User: The target is a DUF2937 family protein from a Candidatus Pacearchaeota archaeon. Its site is mostly helical and rich in glutamate and arginine.

Target sequence: MESETELIGVNEENRSKGKNLSDIIERVEWRCRLAIRGFVGTVVGTLGTFAAMTYNYDVAQPLYRELDALQQQRAVVEQDYRALQRTAEEAGLESEAVTRKRERLGEKLEAIEARASDIKRTIAEVESPPLFPTSVLGGLTALSFAVSIYSLWRIKREIESYRAQ

Starting antibody Fv: VH: EVQLVESGGGLVQPKGSLKLSCAASGFTFSSNTMNWVRQAPGKGLEWVARISDSESKGVTYYADSVKDRFTISRDDSQSMLYLQMNNLKTEDTAMYYCVRTHDYYWGQGTSVTVSS VL: DIQMTQSPASLSASVGETVTITCRASGNILGPVAWFQQKQGKSPQLLVYNTKFLKDGVPSRFSGSGSGTQYSLKINSLQPEDFGSYYCQHHYYVRFTFGGGTKLEIK

Predicted complex (target, then binder):
Amino acid sequence: MESETELIGVNEENRSKGKNLSDIIERVEWRCRLAIRGFVGTVVGTLGTFAAMTYNYDVAQPLYRELDALQQQRAVVEQDYRALQRTAEEAGLESEAVTRKRERLGEKLEAIEARASDIKRTIAEVESPPLFPTSVLGGLTALSFAVSIYSLWRIKREIESYRAQ
Amino acid sequence: EVQLVESGGGLVQPKGSLKLSCAASGFTFSSNTMNWVRQAPGKGLEWVARISDSESKGVTYYADSVKDRFTISRDDSQSMLYLQMNNLKTEDTAMYYCVRTHDYYWGQGTSVTVSS
Amino acid sequence: DIQMTQSPASLSASVGETVTITCRASGNILGPVAWFQQKQGKSPQLLVYNTKFLKDGVPSRFSGSGSGTQYSLKINSLQPEDFGSYYCQHHYYVRFTFGGGTKLEIK
């Protein structure tokens, strides 16, 4: 004698399993959306980081070229400076005219060095890893990746939990 | 006869100001690059500042230790070199010498003491 | 920045001895090296300019030499008036750079 209570119990169990499956499906869909958002964030963060690095390189190249030009100018002025020293050695003394020309060449060399130092400082600012733009992008990229991995792991656990039932 | 005579030294408190002078004679002052060099008691020589001649338009140069606190200047009509020293520190205590660049002619020096 | 390292910092010697004071630049230097003598309580005085040329009136027992990063002042047959402090100097372009000094004392 199968009672009406057993049949009602079987139908209640099947309805309850249907609700549980629907709840699991909703959570899995939510976590898939998080995983996709994390993946998109990772891709965007990675591309943004490369774009920032490319921009810093493009700004720095003209500065390196000016620095090379200044170093060539320095070499020419230094050659003239050494020629004055040879003149004094050949004469056995240094005339006032040679001394004053040496002073003016020294001022030229100081101006070149000052400009080169300014350029080197600007290059260091452009090429140093900026704490905010680059580290923020790296941190957001890492967070986006972690969200994706955690969401996929949670999906796996939900599915395993359902199967164990 | 070439002469460089420094004056204006004295005792001053920290964060105070002092203006040194160097009276030049016996040469064409406007044609000469000039320097200030200092020597702390019992220590070695330290370059402080330089000012170019009139041909180089009186461009100034400073040691890093005094930059933005000291100002070198010249008055070619009076053959005077100056050093305005602001925001003085105890480490600025020294004998200050006026030096002509061309032949390294040194004045006798003027003493500056920065002490509370 | 170019540093000038002067050695020895202190030197004891007797009258009649020959001594050598050395300056070493920390990198490539440009321009001449000068040597100064400073007697107690006095301003420095030029001895040698442009590495090896004696200022007028300086005794021939003084000589300067050197090239590259190594420079020397030699004093032959020391006299009583030679005791005092000695400084090398190089201006890196416009900036004067002094050695730390050598105190020459009677032994």
């Amino acid at each position: 004698m199968e009672s009406e209570t057993e049949l009602i119990g079987v139908n209640e169990e099947n309805r309850s399993k249907g609700k549980n499956l629907s709840d699991i499906i909703e959570r899995v869909e939510w976590r898939c959306r998080l995983a996709i958002r994390g993946f998109v964030g990772t891709v965007v963060g990675t591309l943004g980081t490369f774009a920032a690095m490319t921009y810093n390189y493009d700004v720095a190249q003209p500065l390196y070229r000016e620095l090379d030009a200044l170093q060539q100018q320095r070499a020419v002025v230094e050659q003239d400076y050494r020629a004055l020293q040879r003149t004094a050695e050949e004469a056995g003394l240094e005339s006032e005219a040679v001394t004053r020309k040496r002073e003016r060449l020294g001022e030229k060399l100081e101006a070149i060095e000052a400009r080169a130092s300014d350029i080197k400082r600007t290059i260091a600012e452009v090429e140093s890893p900026p704490l905010f733009p680059t580290s923020v992008l790296g941190g957001l990229t890492a967070l986006s990746f972690a969200v994706s991995i955690y969401s996929l792991w949670r999906i796996k656990r939900e599915i395993e939990s359902y199967r164990a039932q | 006869e070439v002469q460089l005579v420094e004056s204006g030294g004295g005792l001053v408190q920290p964060k105070g100001s002092l203006k040194l002078s160097c009276a030049a004679s016996g040469f064409t002052f406007s044609s000469n690059t000039m320097n200030w060099v200092r020597q702390a008691p019992g220590k070695g020589l330290e370059w402080v500042a330089r000012i170019s001649d009139s041909e180089s338009k009186g461009v100034t140069y400073y040691a890093d230790s005094v930059k933005d606190r000291f100002t070198i200047s010249r008055d070619d009509s009076q053959s005077m070199l100056y050093l305005q020293m602001n925001n003085l520190k105890t480490e600025d205590t020294a004998m200050y010498y006026c030096v002509r660049t061309h032949d390294y002619y040194w004045g006798q020096g003027t003493s500056v003491t920065v002490s509370s | 920045d170019i540093q000038m390292t002067q050695s020895p910092a202190s030197l004891s010697a007797s009258v009649g001895e020959t001594v050598t004071i050395t300056c070493r630049a920390s990198g490539n230097i440009l321009g001449p090296v000068a040597w100064f003598q400073q007697k107690q309580g006095k301003s420095p005085q030029l001895l040698v300019y442009n590495t090896k040329f004696l200022k007028d009136g300086v005794p021939s027992r003084f000589s300067g030499s050197g090239s590259g990063t190594q420079y020397s002042l030699k004093i032959n047959s020391l006299q009583p008036e030679d005791f005092g402090s000695y400084y090398c100097q190089h201006h890196y372009y416009v900036r004067f750079t002094f050695g730390g000094g050598t105190k020459l004392e009677i032994k």

How should I read the results?

Reply: Every structure and binding verdict here comes from computation, not measurement. HC and LC mark the antibody's heavy and light chains, each numbered sequentially. Residues without a chain label belong to the target.

User: What does the first round's substitution, LC p.Phe53His in CDR-L2, do?

Reply: Predicted binding is about the same. Phenylalanine lies against Ala88, Glu89, Gly92 and Leu93. Histidine keeps Gly92 and hydrogen-bonds to the Glu89 backbone, apparently an even trade. The starting design remains the running best.

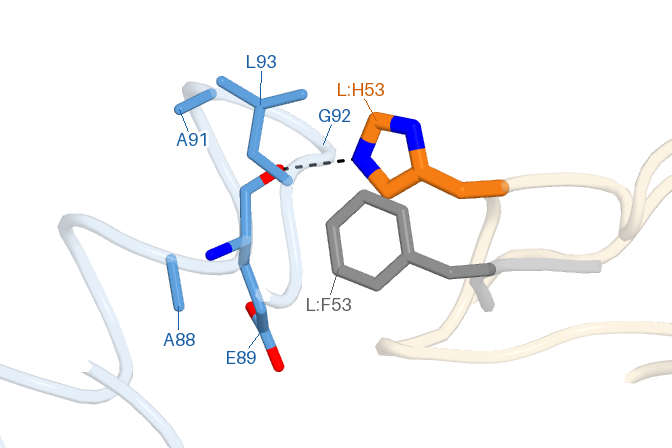
LC p.Phe53His near Glu89 and Gly92, with the old side chain gray, the new one orange and target residues blue. The close-ups each come from a single predicted structure, whose polar contacts are dashed; the description keeps to bonds found in a majority of the models.

User: And LC p.Val94Leu in CDR-L3?

Reply: It is predicted to bind far worse and is dropped. Valine rests against Glu107 and Glu110. Leucine may be too long there, but the variant cannot be placed reliably, so the cause is uncertain.

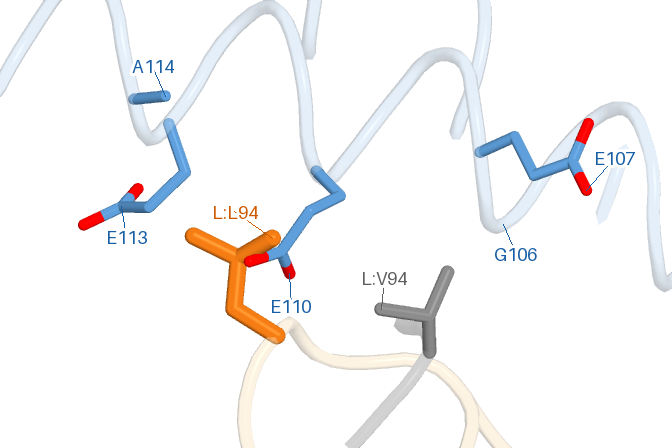
LC p.Val94Leu, overlaid on the earlier pose, beside Glu107 and Glu110.

User: What about HC p.Ser56Ala in CDR-H2?

Reply: The prediction hardly moves, so serine stays. Alanine loses the hydrogen bond to Glu107 and only grazes it and Arg104, which suggests that bond matters little.

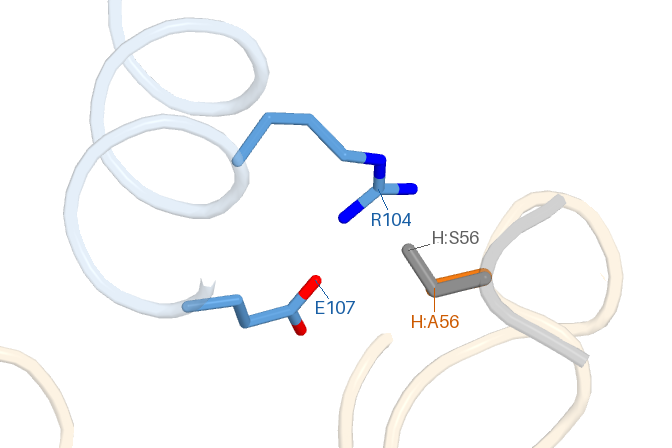
HC p.Ser56Ala beside Arg104 and Glu107.

User: Suppose HC p.Ser31Asp in CDR-H1, LC p.Leu30Ile in CDR-L1 and LC p.Phe53His come together?

Reply: The trio is predicted to bind better and becomes the running best. HC Asp31 keeps a backbone hydrogen bond to Arg100 and adds a salt bridge with it. LC Ile30 covers Glu78, Tyr81 and Arg82, as leucine does. LC His53 again bonds to the Glu89 backbone, and LC Thr51 gains a hydrogen bond to Glu89. The new charge pair is a plausible contributor, but no single substitution can be credited.

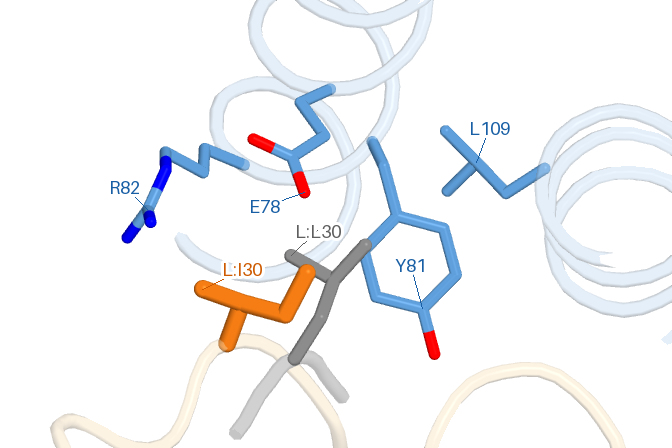
LC p.Leu30Ile among Glu78, Tyr81 and Arg82.

User: How do LC p.Pro32Glu in CDR-L1, LC p.His53Tyr and LC p.Val94Thr fare together?

Reply: This variant is predicted to bind far more weakly and is discarded. In the running best, LC Pro32 meets Gln85 and Arg102, LC His53 meets Glu89 and Gly92, and LC Val94 meets Gly106, Glu107 and Glu110. No trustworthy arrangement emerges after the change. Losing valine is a suspect, given the leucine result, but is not isolated here.

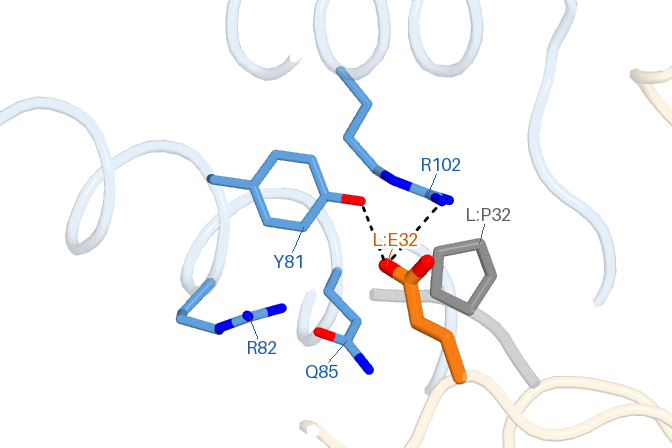
LC p.Pro32Glu near Gln85 and Arg102.

User: What happens with HC p.Ser56Gly?

Reply: Predicted binding stays level, and serine is retained. Its hydrogen bonds to Arg104 and Glu107 disappear, but neighbours may compensate: HC Ser52 bonds to Glu107, and HC Glu55 pairs with Arg100.

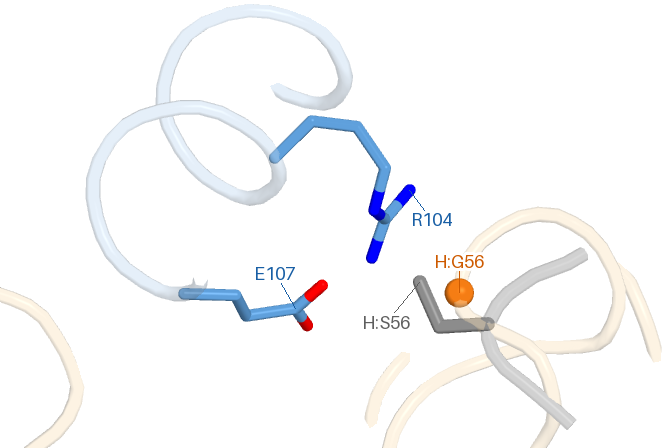
HC p.Ser56Gly beside Arg104 and Glu107.

User: And HC p.Thr101Ser in CDR-H3?

Reply: It is predicted to bind about as well and is not adopted. Both residues only brush Glu103, so threonine's extra methyl seems unimportant.

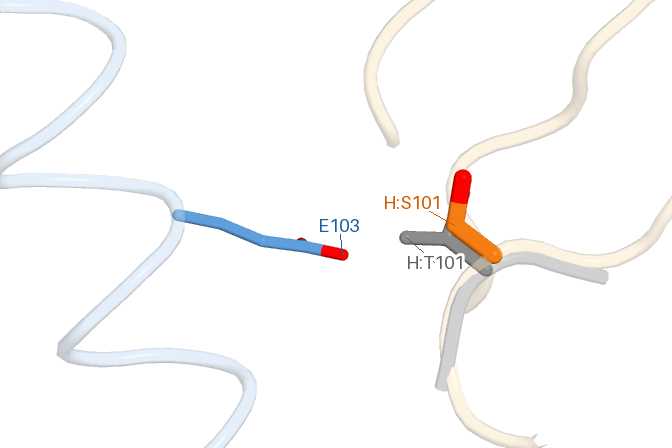
HC p.Thr101Ser next to Glu103.

User: What does LC p.His91Glu in CDR-L3 do?

Reply: The design is predicted to bind more tightly and takes over as the running best. Either residue makes only slight contact with Tyr81, so local contacts do not explain the gain. Elsewhere, HC Arg50 gains a salt bridge with Glu103, which may reflect an indirect effect.

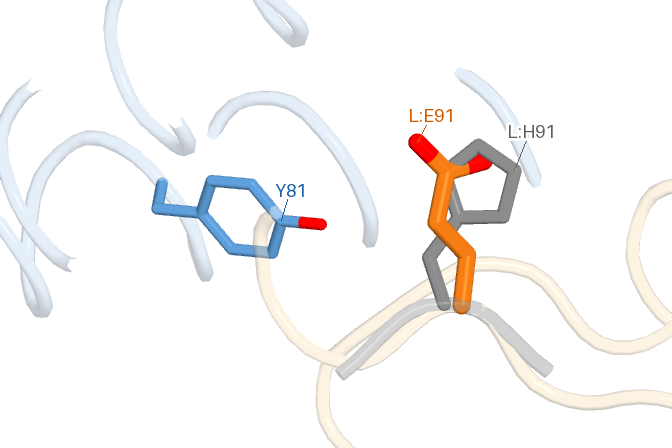
LC p.His91Glu next to Tyr81.

User: How does HC p.Ser56Gly behave on this background?

Reply: Again there is no real change in predicted binding, and the running best stands. The same hydrogen bonds go, while HC Glu55 settles against Arg100. The serine hydroxyl looks dispensable.

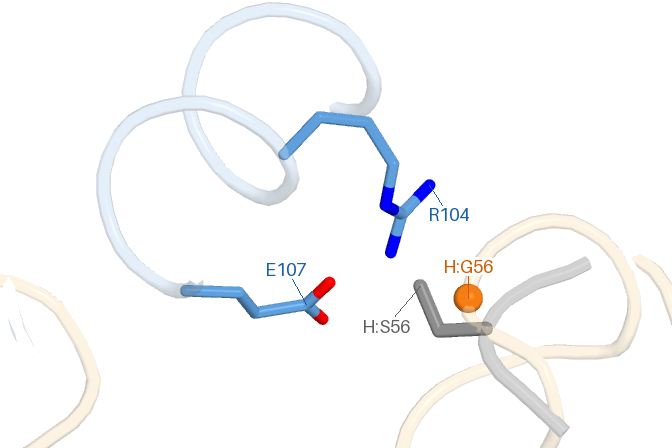
HC p.Ser56Gly with Arg104 and Glu107.

User: What about HC p.Thr33Val in CDR-H1?

Reply: The prediction is a tie, so threonine stays. Valine has a similar shape but no hydroxyl, and leans on Glu103 instead of hydrogen-bonding to it. HC Arg50 loses its bridge to Glu103, perhaps offset by new bonds from HC Ser52 to Arg104 and Glu107.

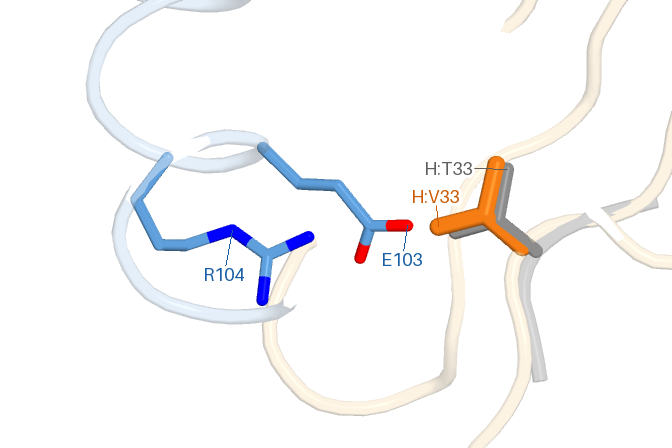
HC p.Thr33Val near Glu103 and Arg104.

User: And a round combining HC p.His102Asn in CDR-H3, LC p.Thr51Ala in CDR-L2 and LC p.Tyr92Ser in CDR-L3?

Reply: Predicted binding is much the same, and none is kept. HC Asn102 only skims Glu96 and Thr99, where histidine sits closely. The hydrogen bonds from LC Thr51 to Glu89 and LC Tyr92 to Glu113 vanish. These contacts appear expendable, though opposing effects could be hidden in the combination.

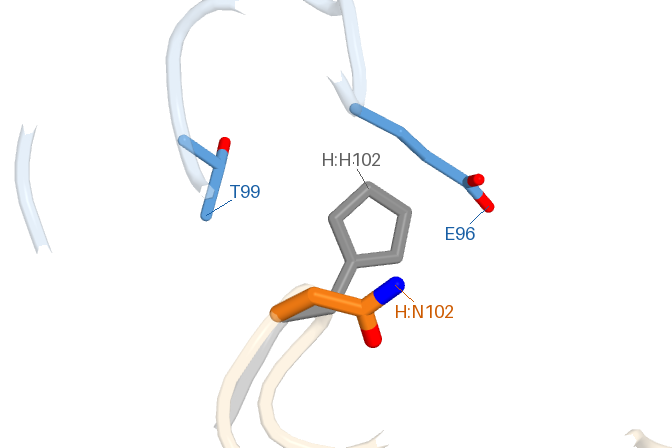
HC p.His102Asn beside Glu96 and Thr99.

User: What follows from LC p.Gly31Asn in CDR-L1?

Reply: It is predicted to bind worse, so glycine remains. Asparagine presses against Tyr81 and Gln85, which glycine scarcely reaches, and hydrogen-bonds to Tyr81. However, LC Pro32 loses Arg102, LC Asn50 loses its bond to Gln85, and HC Arg50 loses its bridge to Glu103. The added side chain may unsettle the surrounding fit.

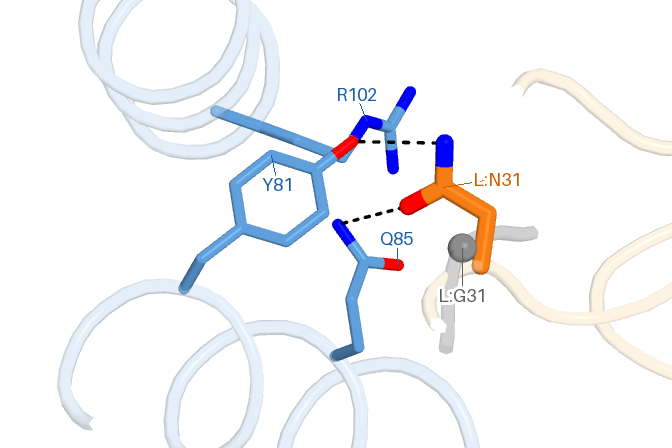
LC p.Gly31Asn among Tyr81, Gln85 and Arg102.

User: How about LC p.Tyr92Leu?

Reply: It is predicted to bind similarly and is set aside. Tyrosine's hydrogen bond to Glu113 goes, and leucine finds no lasting partner. As with serine here, that bond seems to count for little.

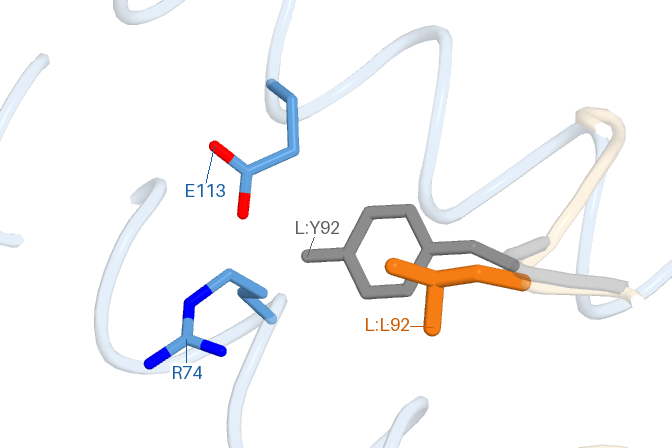
LC p.Tyr92Leu near Arg74 and Glu113.

User: And its neighbour, LC p.Tyr93Ile?

Reply: That design is predicted to bind far worse, and tyrosine stays. Tyrosine hydrogen-bonds to Arg74 and lies across Gly106, Leu109 and Glu113, whereas isoleucine contacts Gly106, Leu109 and Glu110. LC Val94 also loses Glu107 and Glu110, and LC Ile30 loses Glu78. A new salt bridge from LC Glu91 to Arg102 does not make up the difference. The broad ring probably helps seat its neighbours.

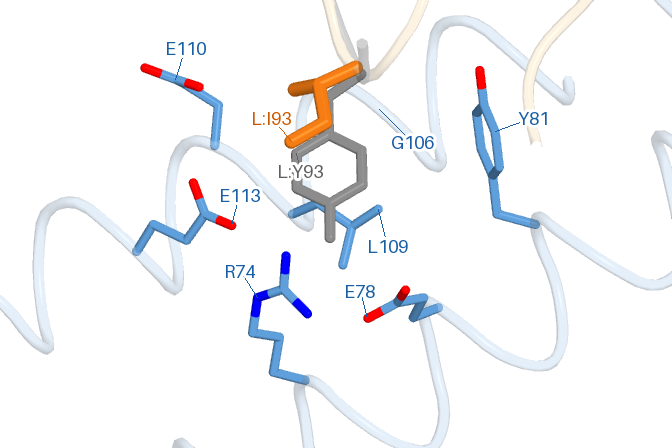
LC p.Tyr93Ile among Arg74, Gly106, Leu109, Glu110 and Glu113.

User: What does LC p.Pro32Gly do?

Reply: With glycine, the antibody is predicted to bind more weakly, so proline is kept. Its ring fits against Gln85 and Arg102, while glycine merely grazes Glu89. Lost surface contact and a floppier loop could both contribute.

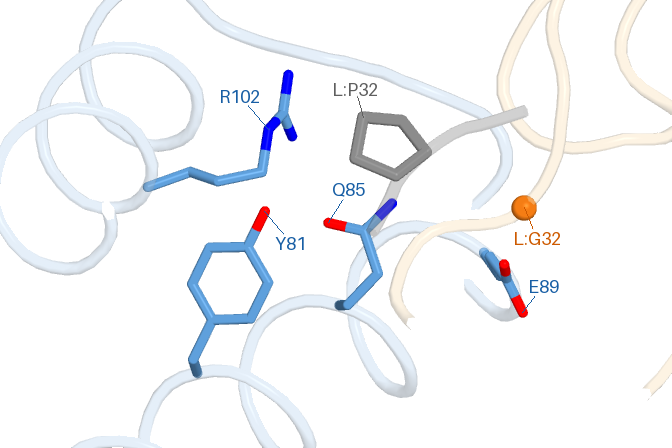
LC p.Pro32Gly near Gln85, Glu89 and Arg102.

User: And HC p.Thr33Pro?

Reply: Predicted binding holds steady, leaving the running best unchanged. Like valine, proline replaces the hydrogen bond to Glu103 with simple contact, suggesting that a compact side chain suffices.

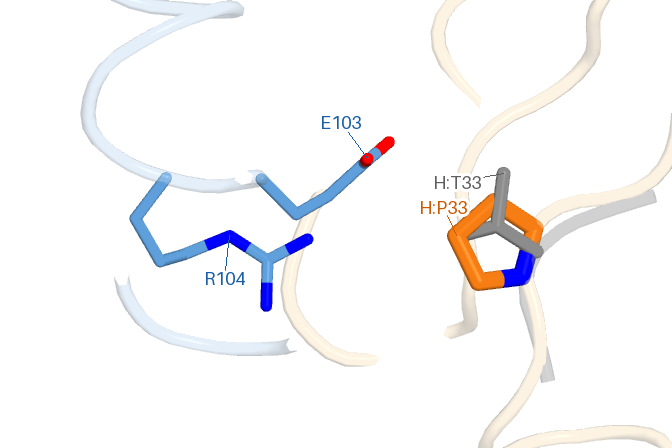
HC p.Thr33Pro beside Glu103 and Arg104.

User: What about HC p.Asp103Asn in CDR-H3?

Reply: It is predicted to bind better and becomes the running best. Aspartate has no stable target contact, and asparagine just brushes Glu94. HC Thr33 gains close contact with the target's Glu103, and HC His102 with Ser95. Removing a negative charge near an acidic stretch may ease repulsion.

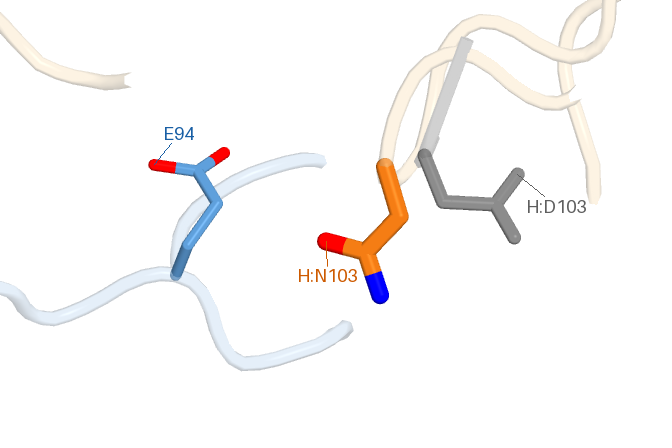
HC p.Asp103Asn next to Glu94.

User: Which design is best overall?

Reply: The one carrying HC p.Ser31Asp, HC p.Asp103Asn, LC p.Leu30Ile, LC p.Phe53His and LC p.His91Glu. It is predicted to bind far better than the start, with moderate confidence in the modelled interface.

Final sequences: VH: EVQLVESGGGLVQPKGSLKLSCAASGFTFSDNTMNWVRQAPGKGLEWVARISDSESKGVTYYADSVKDRFTISRDDSQSMLYLQMNNLKTEDTAMYYCVRTHNYYWGQGTSVTVSS VL: DIQMTQSPASLSASVGETVTITCRASGNIIGPVAWFQQKQGKSPQLLVYNTKHLKDGVPSRFSGSGSGTQYSLKINSLQPEDFGSYYCQHEYYVRFTFGGGTKLEIK

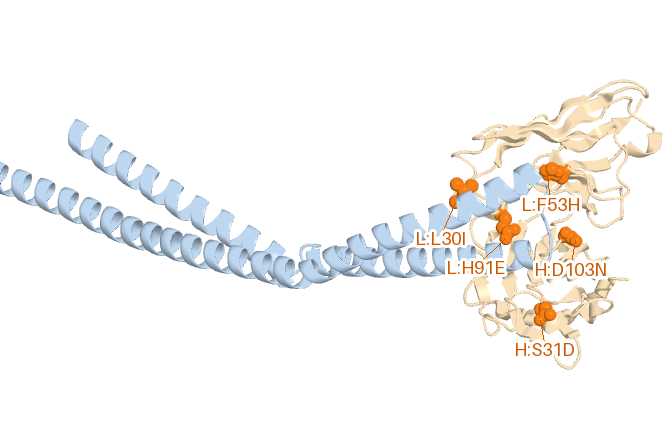
The final complex, with the target pale blue, the binder pale orange and side chains that differ from the start as orange spheres.

User: What does this target want from a binder?

Reply: The predictions favor a close light-chain fit against the helices: aromatic LC Tyr93 over Gly106 and Leu109, compact LC Val94 against Glu107 and Glu110, and rigid LC Pro32 against Gln85 and Arg102, with tiny LC Gly31 beside it. Hydrophobic LC Ile30 covers Tyr81, while polar LC Asn50 and LC His53 bond around Gln85 and Glu89.

Complementary charges complete the modelled interface, with HC Asp53 and HC Glu55 at Arg104 and LC Arg95 at Glu110, although no round tests them. The predictions also prefer neutral HC Asn103 and acidic LC Glu91, despite their slight direct contact. HC positions 33, 56 and 101 and LC position 92 tolerate the replacements tried.

They argue against replacing LC Val94, removing the ring of LC Tyr93 or LC Pro32, or enlarging LC Gly31, even when that adds a hydrogen bond.